# Side-chain recognition between a minibinder and a VapC toxin

The target was a type II toxin-antitoxin system VapC family toxin from Ignavibacteria.

Target sequence: MKNKGILIDSDVIIWFLRGKPEVVEKLSILFDSSHLFVSVITITGIFARAKKSEIKIIDDLFTSLGIVEINTKIVKLAGSFINEYRKSSMVEIADDLIAASVKINNLMFFTFNKKHYPMCGNEELL

Starting binder sequence: SEFDKSGKSPEEKRAAYRRALRNLLEEPIGLAARLKAAIANGAPPEEEFGLNAEEARAYYRETLRQIPMLRRLLQ

Predicted starting complex, target first:
Amino acid sequence: MKNKGILIDSDVIIWFLRGKPEVVEKLSILFDSSHLFVSVITITGIFARAKKSEIKIIDDLFTSLGIVEINTKIVKLAGSFINEYRKSSMVEIADDLIAASVKINNLMFFTFNKKHYPMCGNEELL
Amino acid sequence: SEFDKSGKSPEEKRAAYRRALRNLLEEPIGLAARLKAAIANGAPPEEEFGLNAEEARAYYRETLRQIPMLRRLLQ
């Protein structure tokens, strides 16, 4: 759908901060054509690893994005993913929460770590 | 938009994105300064993205060369 928002995964944000030209350009194009969002889970992870020199950039970037919070529908769905993928070394608990956020909010999902999201299909992945 | 908890207008979001991009691409605290320091200090991200030290420095030099082109996004 043209009007679907796009949830941006943490690895995309990290590459943006590293200035990878393709990522900076792609995110800028998407920003102009779509509504971009970030999960509170991703925000926590980015700030946990942020360097002092990156804080202002990160604050401004997150101000420019929509915020997706974690609610009870999301955690319940994430719980089912945790159970389903319990034996997978590729799927972390945070991945399950992110995927649930994508599905509950009917978002597109931009990530470079597609193998971490076996529960997401082509209808969600960019 | 209805699940957007930011409380920011599209205009405020665009201004913030442009500030983030400007701070990323322009001196003195931007990407160029950080990449030059990384090259000078020989402290690449060791296991980051599977790059060895020489590959990381090559990546840093190429990214540095492309910063002027990326700054056109600020136009």
């Amino acid at each position: 759908m043209k009007n679907k928002g796009i949830l941006i995964d943490s690895d995309v944000i990290i590459w943006f901060l590293r200035g990878k030209p393709e990522v900076v350009e792609k995110l800028s194009i998407l920003f102009d054509s779509s509504h971009l969002f970030v999960s509170v889970i991703t925000i926590t992870g980015i700030f946990a690893r942020a360097k002092k020199s990156e804080i202002k950039i990160i604050d401004d970037l997150f101000t420019s994005l929509g915020i997706v919070e974690i609610n009870t529908k999301i955690v319940k769905l994430a719980g089912s993913f945790i159970n389903e993928y319990r034996k997978s070394s590729m799927v972390e608990i945070a991945d399950d929460l992110i995927a649930a956020s994508v599905k509950i909010n009917n978002l597109m999902f931009f990530t470079f770590n597609k193998k971490h999201y076996p529960m997401c299909g082509n209808e969600e992945l960019l | 938009s209805e699940f957007d908890k930011s409380g920011k207008s599209p205009e405020e979001k665009r201004a913030a994105y442009r500030r983030a991009l400007r701070n990323l691409l322009e001196e003195p605290i931007g990407l160029a300064a950080r990449l030059k320091a990384a090259i000078a200090n020989g402290a690449p991200p060791e296991e980051e993205f599977g790059l060895n030290a020489e590959e990381a420095r090559a990546y840093y030099r190429e990214t540095l060369r492309q910063i002027p082109m990326l700054r056109r996004l600020l136009q």

All structures and outcomes described here were computed predictions, and none came from an experiment.

## The N-terminal loop and the first helix

The first design changed binder phenylalanine 3 to asparagine, and predicted affinity was about the same. From the N-terminal loop, Phe3 had rested against target Phe37, Val68, Asn105 and Leu107, whereas the small, polar asparagine reached only Asn105. This largely hydrophobic contact apparently contributed little, and the starting binder remained the parent sequence.

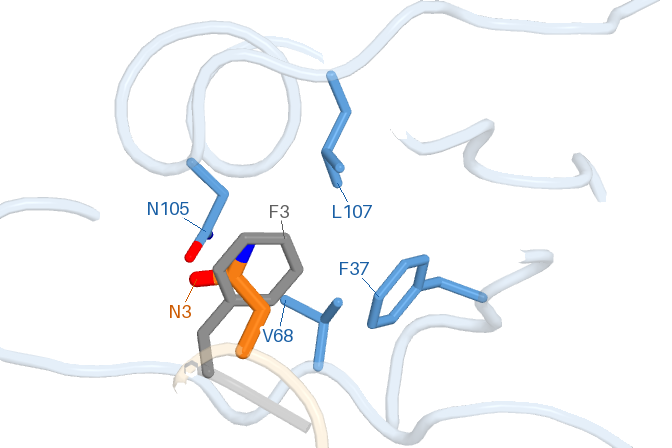
Binder phenylalanine 3 to asparagine, with the old side chain in gray, the new one in orange, and target Phe37, Val68, Asn105 and Leu107 in blue. Only one of the repeated predictions is pictured each time, with dashes for its possible hydrogen bonds; only those that persist from model to model count as bonds in the text.

The replacement of binder tyrosine 17 to phenylalanine, in the first helix, was predicted to be deleterious. Either ring lay against target Phe16, Ser28, Phe31, Leu61 and Ser64, but only tyrosine hydrogen-bonded to the backbone and side chain of Ser28. Its hydroxyl probably secured the ring at a polar spot among hydrophobic neighbors. Farther away, binder Glu48 lost its salt bridge to target Arg18, binder Phe49 left target Trp15, and binder Glu62 approached the like charge of target Glu22.

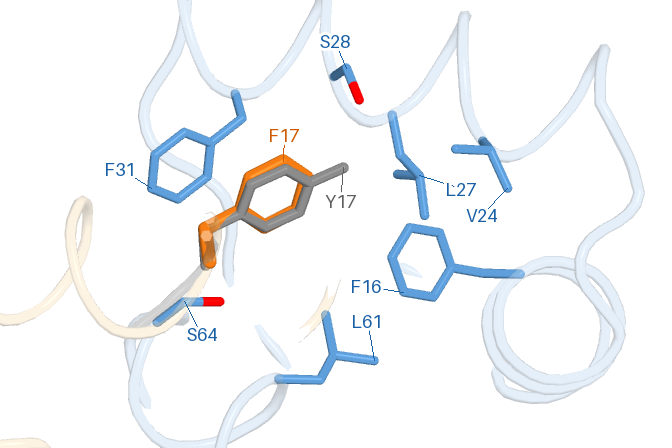
Binder tyrosine 17 to phenylalanine, among target Phe16, Ser28, Phe31, Leu61 and Ser64.

Changing binder lysine 8 to arginine lowered predicted affinity. Both positively charged side chains touched target Thr63 from the loop, so the local contact did not explain the result. The binder did shift on the target, and its Phe3 moved from target Phe37, Asn105 and Leu107 to Ile43, Phe47 and Phe62.

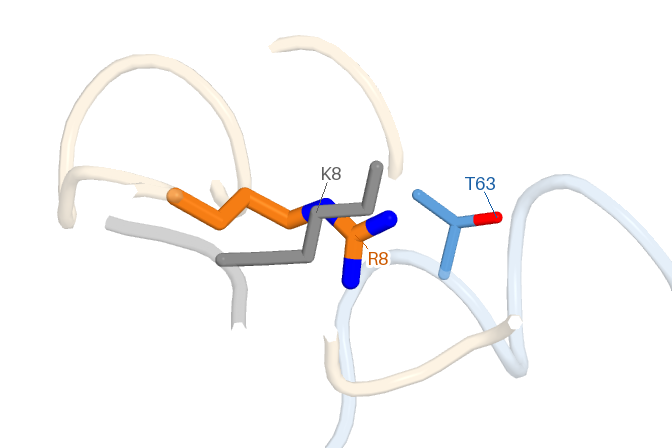
Binder lysine 8 to arginine, beside target Thr63.

A design with binder phenylalanine 3 changed to methionine was predicted to be neutral. The flexible, nonpolar side chain preserved the contacts with target Phe37, Asn105 and Leu107 and gave up Val68. Like asparagine, it suggested that this site had no particular need for an aromatic ring. The parent sequence was unchanged.

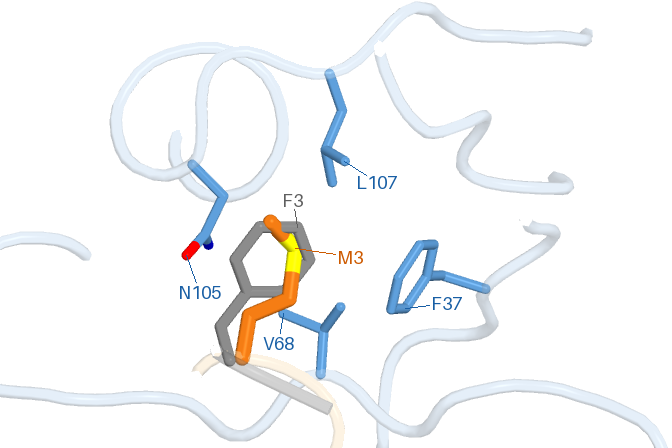
Binder phenylalanine 3 to methionine, with target Phe37, Val68, Asn105 and Leu107.

## The chain ends

In the binder's second helix, the replacement of leucine 73 to phenylalanine gave lower predicted affinity. Leucine had fitted against target Val24, Glu25 and Ser28, while the ring lay against Asp32 instead, a poor partner for a nonpolar group. Binder Leu70 also parted from target Pro21, although binder Glu62 gained contact there. The ring may have been too bulky for the space that leucine occupied.

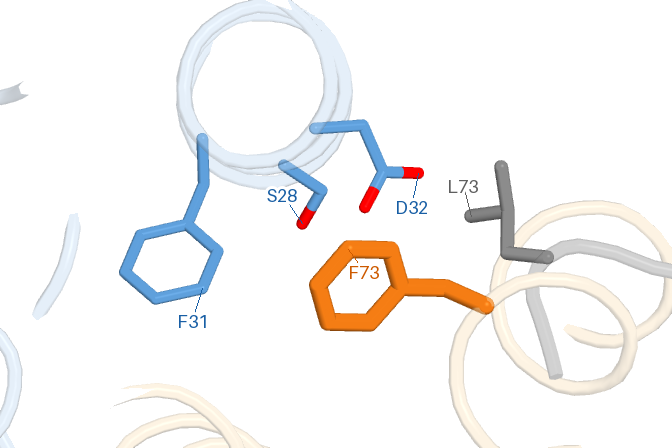
Binder leucine 73 to phenylalanine near target Ser28, Phe31 and Asp32, with the old binder laid onto the new pose.

Converting binder serine 1 to glycine was predicted to be deleterious. Serine had only grazed target Phe37, and glycine made no lasting contact. Distant contacts rearranged: binder Gln66 gained a hydrogen bond to the backbone of target Gly19, while binder Glu48 and Phe49 lost their interactions with target Arg18 and Trp15. None of this offered a clear cause.

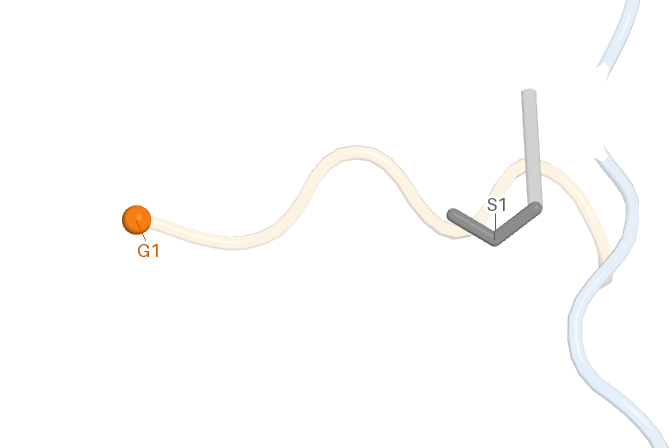
Binder serine 1 to glycine, with the old binder laid onto the new pose and no target residue near enough to draw.

## The first helix along target Phe16 to Arg18

Predicted affinity hardly moved when binder arginine 34 was changed to threonine. Arginine had formed a hydrogen bond to the backbone of target Leu17 and a salt bridge with target Glu54, whereas the short threonine merely brushed target Ser53. Those polar bonds may have done little more than repay the cost of displacing water and ordering a long side chain. Arg34 stayed in the parent sequence.

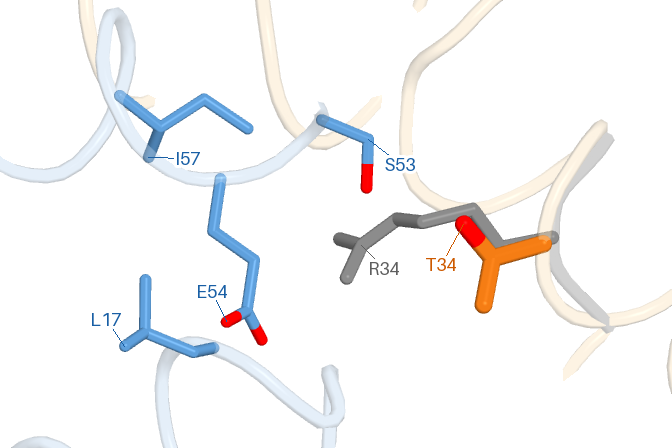
Binder arginine 34 to threonine, with target Leu17, Ser53, Glu54 and Ile57.

The change of binder leucine 21 to glutamine was predicted to be strongly deleterious. Leucine had pressed against target Phe16, and with glutamine the binder could no longer be placed on the target with confidence. No new contacts could therefore be examined, but a plausible inference was that a polar amide could not be buried against this aromatic surface without hydrogen-bonding partners.

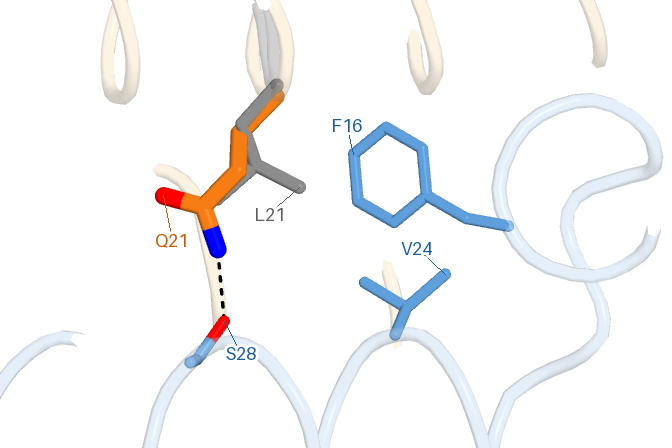
Binder leucine 21 to glutamine, with target Phe16, Val24 and Ser28.

The change of binder proline 28 to glutamine was predicted to be beneficial, and this design became the parent sequence. Proline had made no persistent contact, and glutamine only just reached target Arg18. Elsewhere, hydrogen bonds appeared from binder Glu27 to target Ser53 and from binder Gln66 to the backbone of target Arg18 and Gly19. Proline lacks the backbone NH that a helix uses for hydrogen bonding, so its removal may have let the first helix settle into a better fit.

The interactions of binder Glu48 with target Arg18 and binder Phe49 with target Trp15 disappeared here too, which argued against blaming their loss alone for the earlier declines.

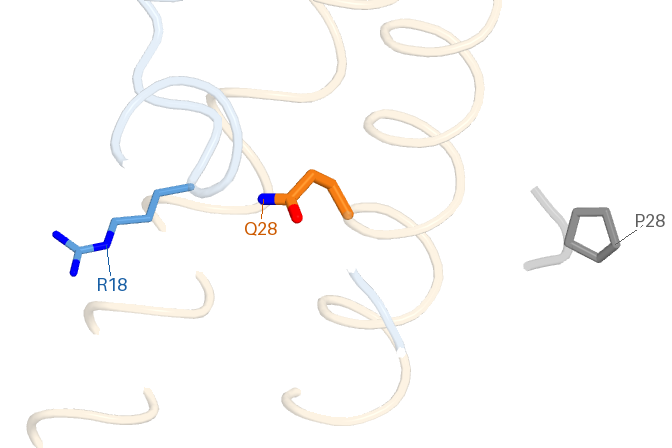
Binder proline 28 to glutamine beside target Arg18, with the old binder laid onto the new pose.

## Around target Asp59 and Asp60

In the binder's first helix, changing arginine 19 to leucine left predicted affinity essentially level. Leucine still leaned on target Asp60 but could not form arginine's salt bridge with it. As at binder position 34, the charge pair seemed to bring little net benefit. The replacement was not carried forward.

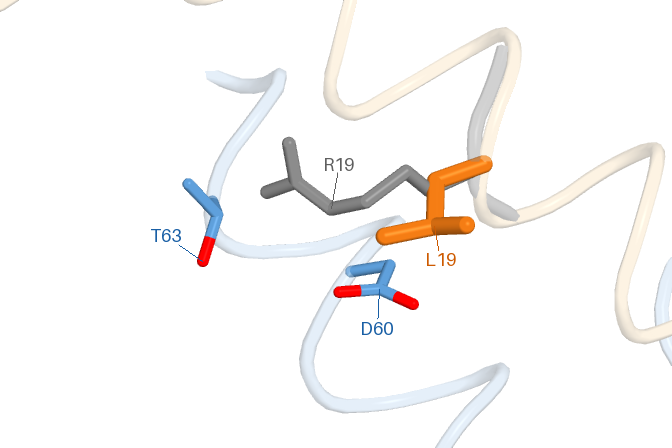
Binder arginine 19 to leucine, with target Asp60 and Thr63.

The replacement of binder phenylalanine 3 to tryptophan was predicted to be neutral and was not kept. The larger ring left the patch around target Phe37 for Ile43, Phe47, Asp59, Phe62 and Ile67, and hydrogen-bonded to Asp59. Meanwhile, binder Asp4 lost its contacts with target Phe37 and Gly66 and its hydrogen bond to the backbone of Ile67. Gains and losses may have cancelled, or binder position 3 may have mattered little in either location.

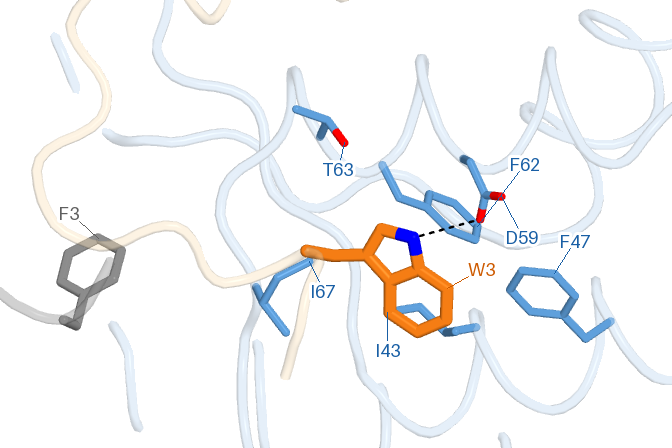
Binder phenylalanine 3 to tryptophan near target Ile43, Phe47, Asp59, Phe62 and Ile67, with the old binder laid onto the new pose.

## The target surface from Gly19 to Phe37

With binder glutamine 66 changed to phenylalanine, in the second helix, predicted affinity was comparable to that of the parent sequence. The ring gave up the hydrogen bonds to the backbone of target Arg18 and Gly19, stayed against Gly19 and Pro21, and added Val24. In the first helix, binder Ala20 traded target Asp60 and Leu61 for Phe16. New nonpolar contact appeared roughly to offset the losses, and Gln66 was retained.

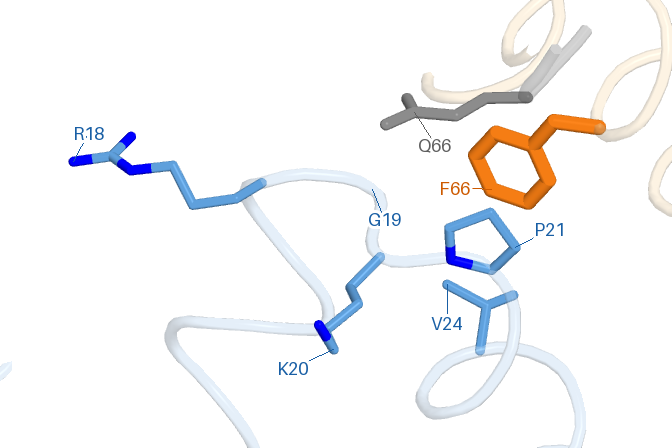
Binder glutamine 66 to phenylalanine, with target Arg18, Gly19, Lys20, Pro21 and Val24.

Changing binder arginine 14 to methionine, in the first helix, was predicted to be neutral. Methionine maintained the contact with target Phe31 without the salt bridge to Asp32, suggesting that a long nonpolar chain was sufficient here. Binder Asp4 and Lys5 also lost their hydrogen bonds to the backbone of target Ile67. The parent sequence kept its arginine.

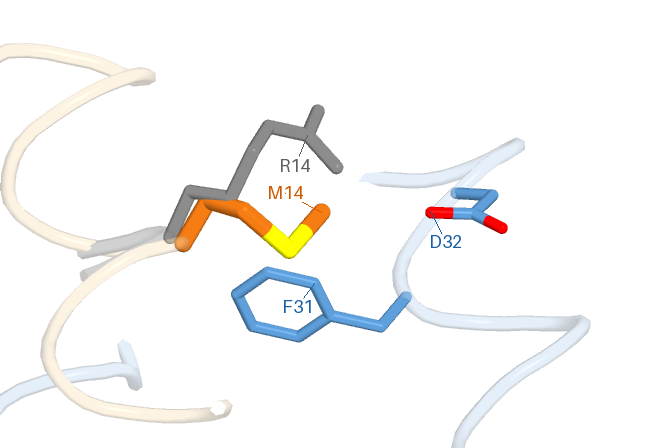
Binder arginine 14 to methionine, beside target Phe31 and Asp32.

A design that changed binder phenylalanine 3 to tyrosine showed no appreciable difference in predicted affinity. Tyrosine covered target Phe37, Asn105 and Leu107 but not Val68, and its hydroxyl added no hydrogen bond to the target. With asparagine, methionine and tryptophan also tolerated, the position appeared indifferent to size and polarity, and Phe3 remained.

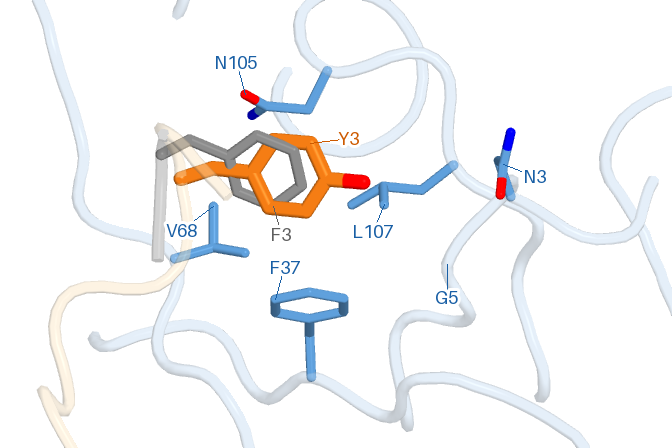
Binder phenylalanine 3 to tyrosine, with target Phe37, Val68, Asn105 and Leu107.

When binder glutamine 66 was changed to valine, predicted affinity was higher, and the design became the parent sequence. Valine surrendered glutamine's hydrogen bonds and sat against target Gly19, Pro21 and Val24. Phenylalanine had touched the same residues without benefit, so hydrophobicity alone was an insufficient explanation.

With valine, binder Gln28 and Tyr59 gained hydrogen bonds to the backbone of target Arg18, and Tyr59 also rested against that residue, although binder Arg72 lost a salt bridge to target Glu25. The compact side chain may have covered the nonpolar patch while letting other residues satisfy the target's backbone.

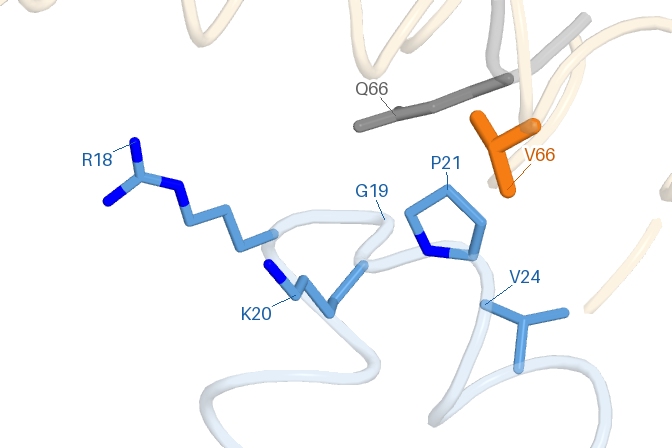
Binder glutamine 66 to valine, with target Arg18, Gly19, Lys20, Pro21 and Val24.

The replacement of binder leucine 73 to glycine was predicted to be neutral and was not adopted. In this parent sequence leucine touched only target Ser28. Glycine had no stable partner, and binder Val66 lost contact with target Gly19. Position 73 thus seemed to tolerate losing its side chain better than gaining a ring, though the two replacements were made in different parent sequences.

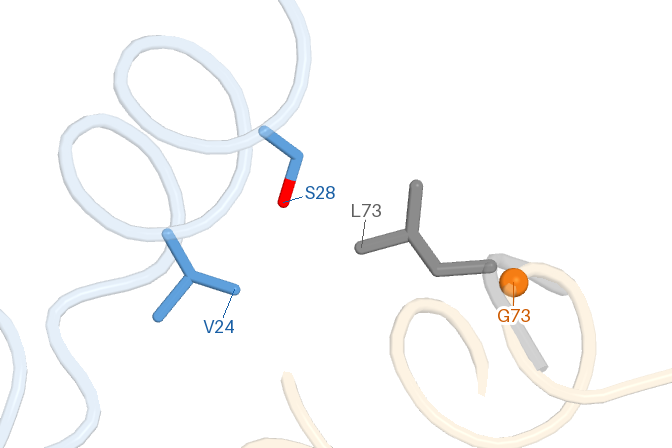
Binder leucine 73 to glycine, with target Val24 and Ser28.

## The interface as a whole

The best design combined proline 28 to glutamine with glutamine 66 to valine. Its predicted affinity was far higher than that of the starting binder, and its interface was modelled with confidence.

Final binder sequence: SEFDKSGKSPEEKRAAYRRALRNLLEEQIGLAARLKAAIANGAPPEEEFGLNAEEARAYYRETLRVIPMLRRLLQ

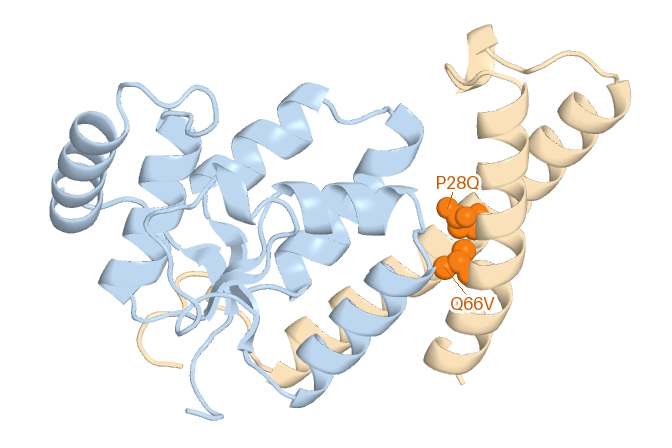
The final complex, with the target in pale blue, the binder in pale orange, and the changed binder side chains, Gln28 and Val66, as orange spheres.

The predictions favored a first helix that presented a hydrophobic face to the surface around target Phe16. The clearest requirements were binder Leu21, against that ring, and binder Tyr17, with its hydroxyl bonded to target Ser28. Binder Ala20 and Leu24 extended this face but were never varied. Near target Arg18 to Val24, the predictions preferred glutamine over proline at binder position 28 and a compact, nonpolar valine at 66, with binder Gln28 and Tyr59 hydrogen-bonding to the target's backbone.

Binder position 3 accepted every side chain tried, and the salt bridges of binder Arg14, Arg19 and Arg34 each appeared dispensable when removed singly. The binder change most disfavored by the predictions was a polar amide at position 21. They also weighed against removing the hydroxyl at 17, placing a bulky ring at 73 and, for reasons the contacts left unclear, introducing arginine at 8 or glycine at 1.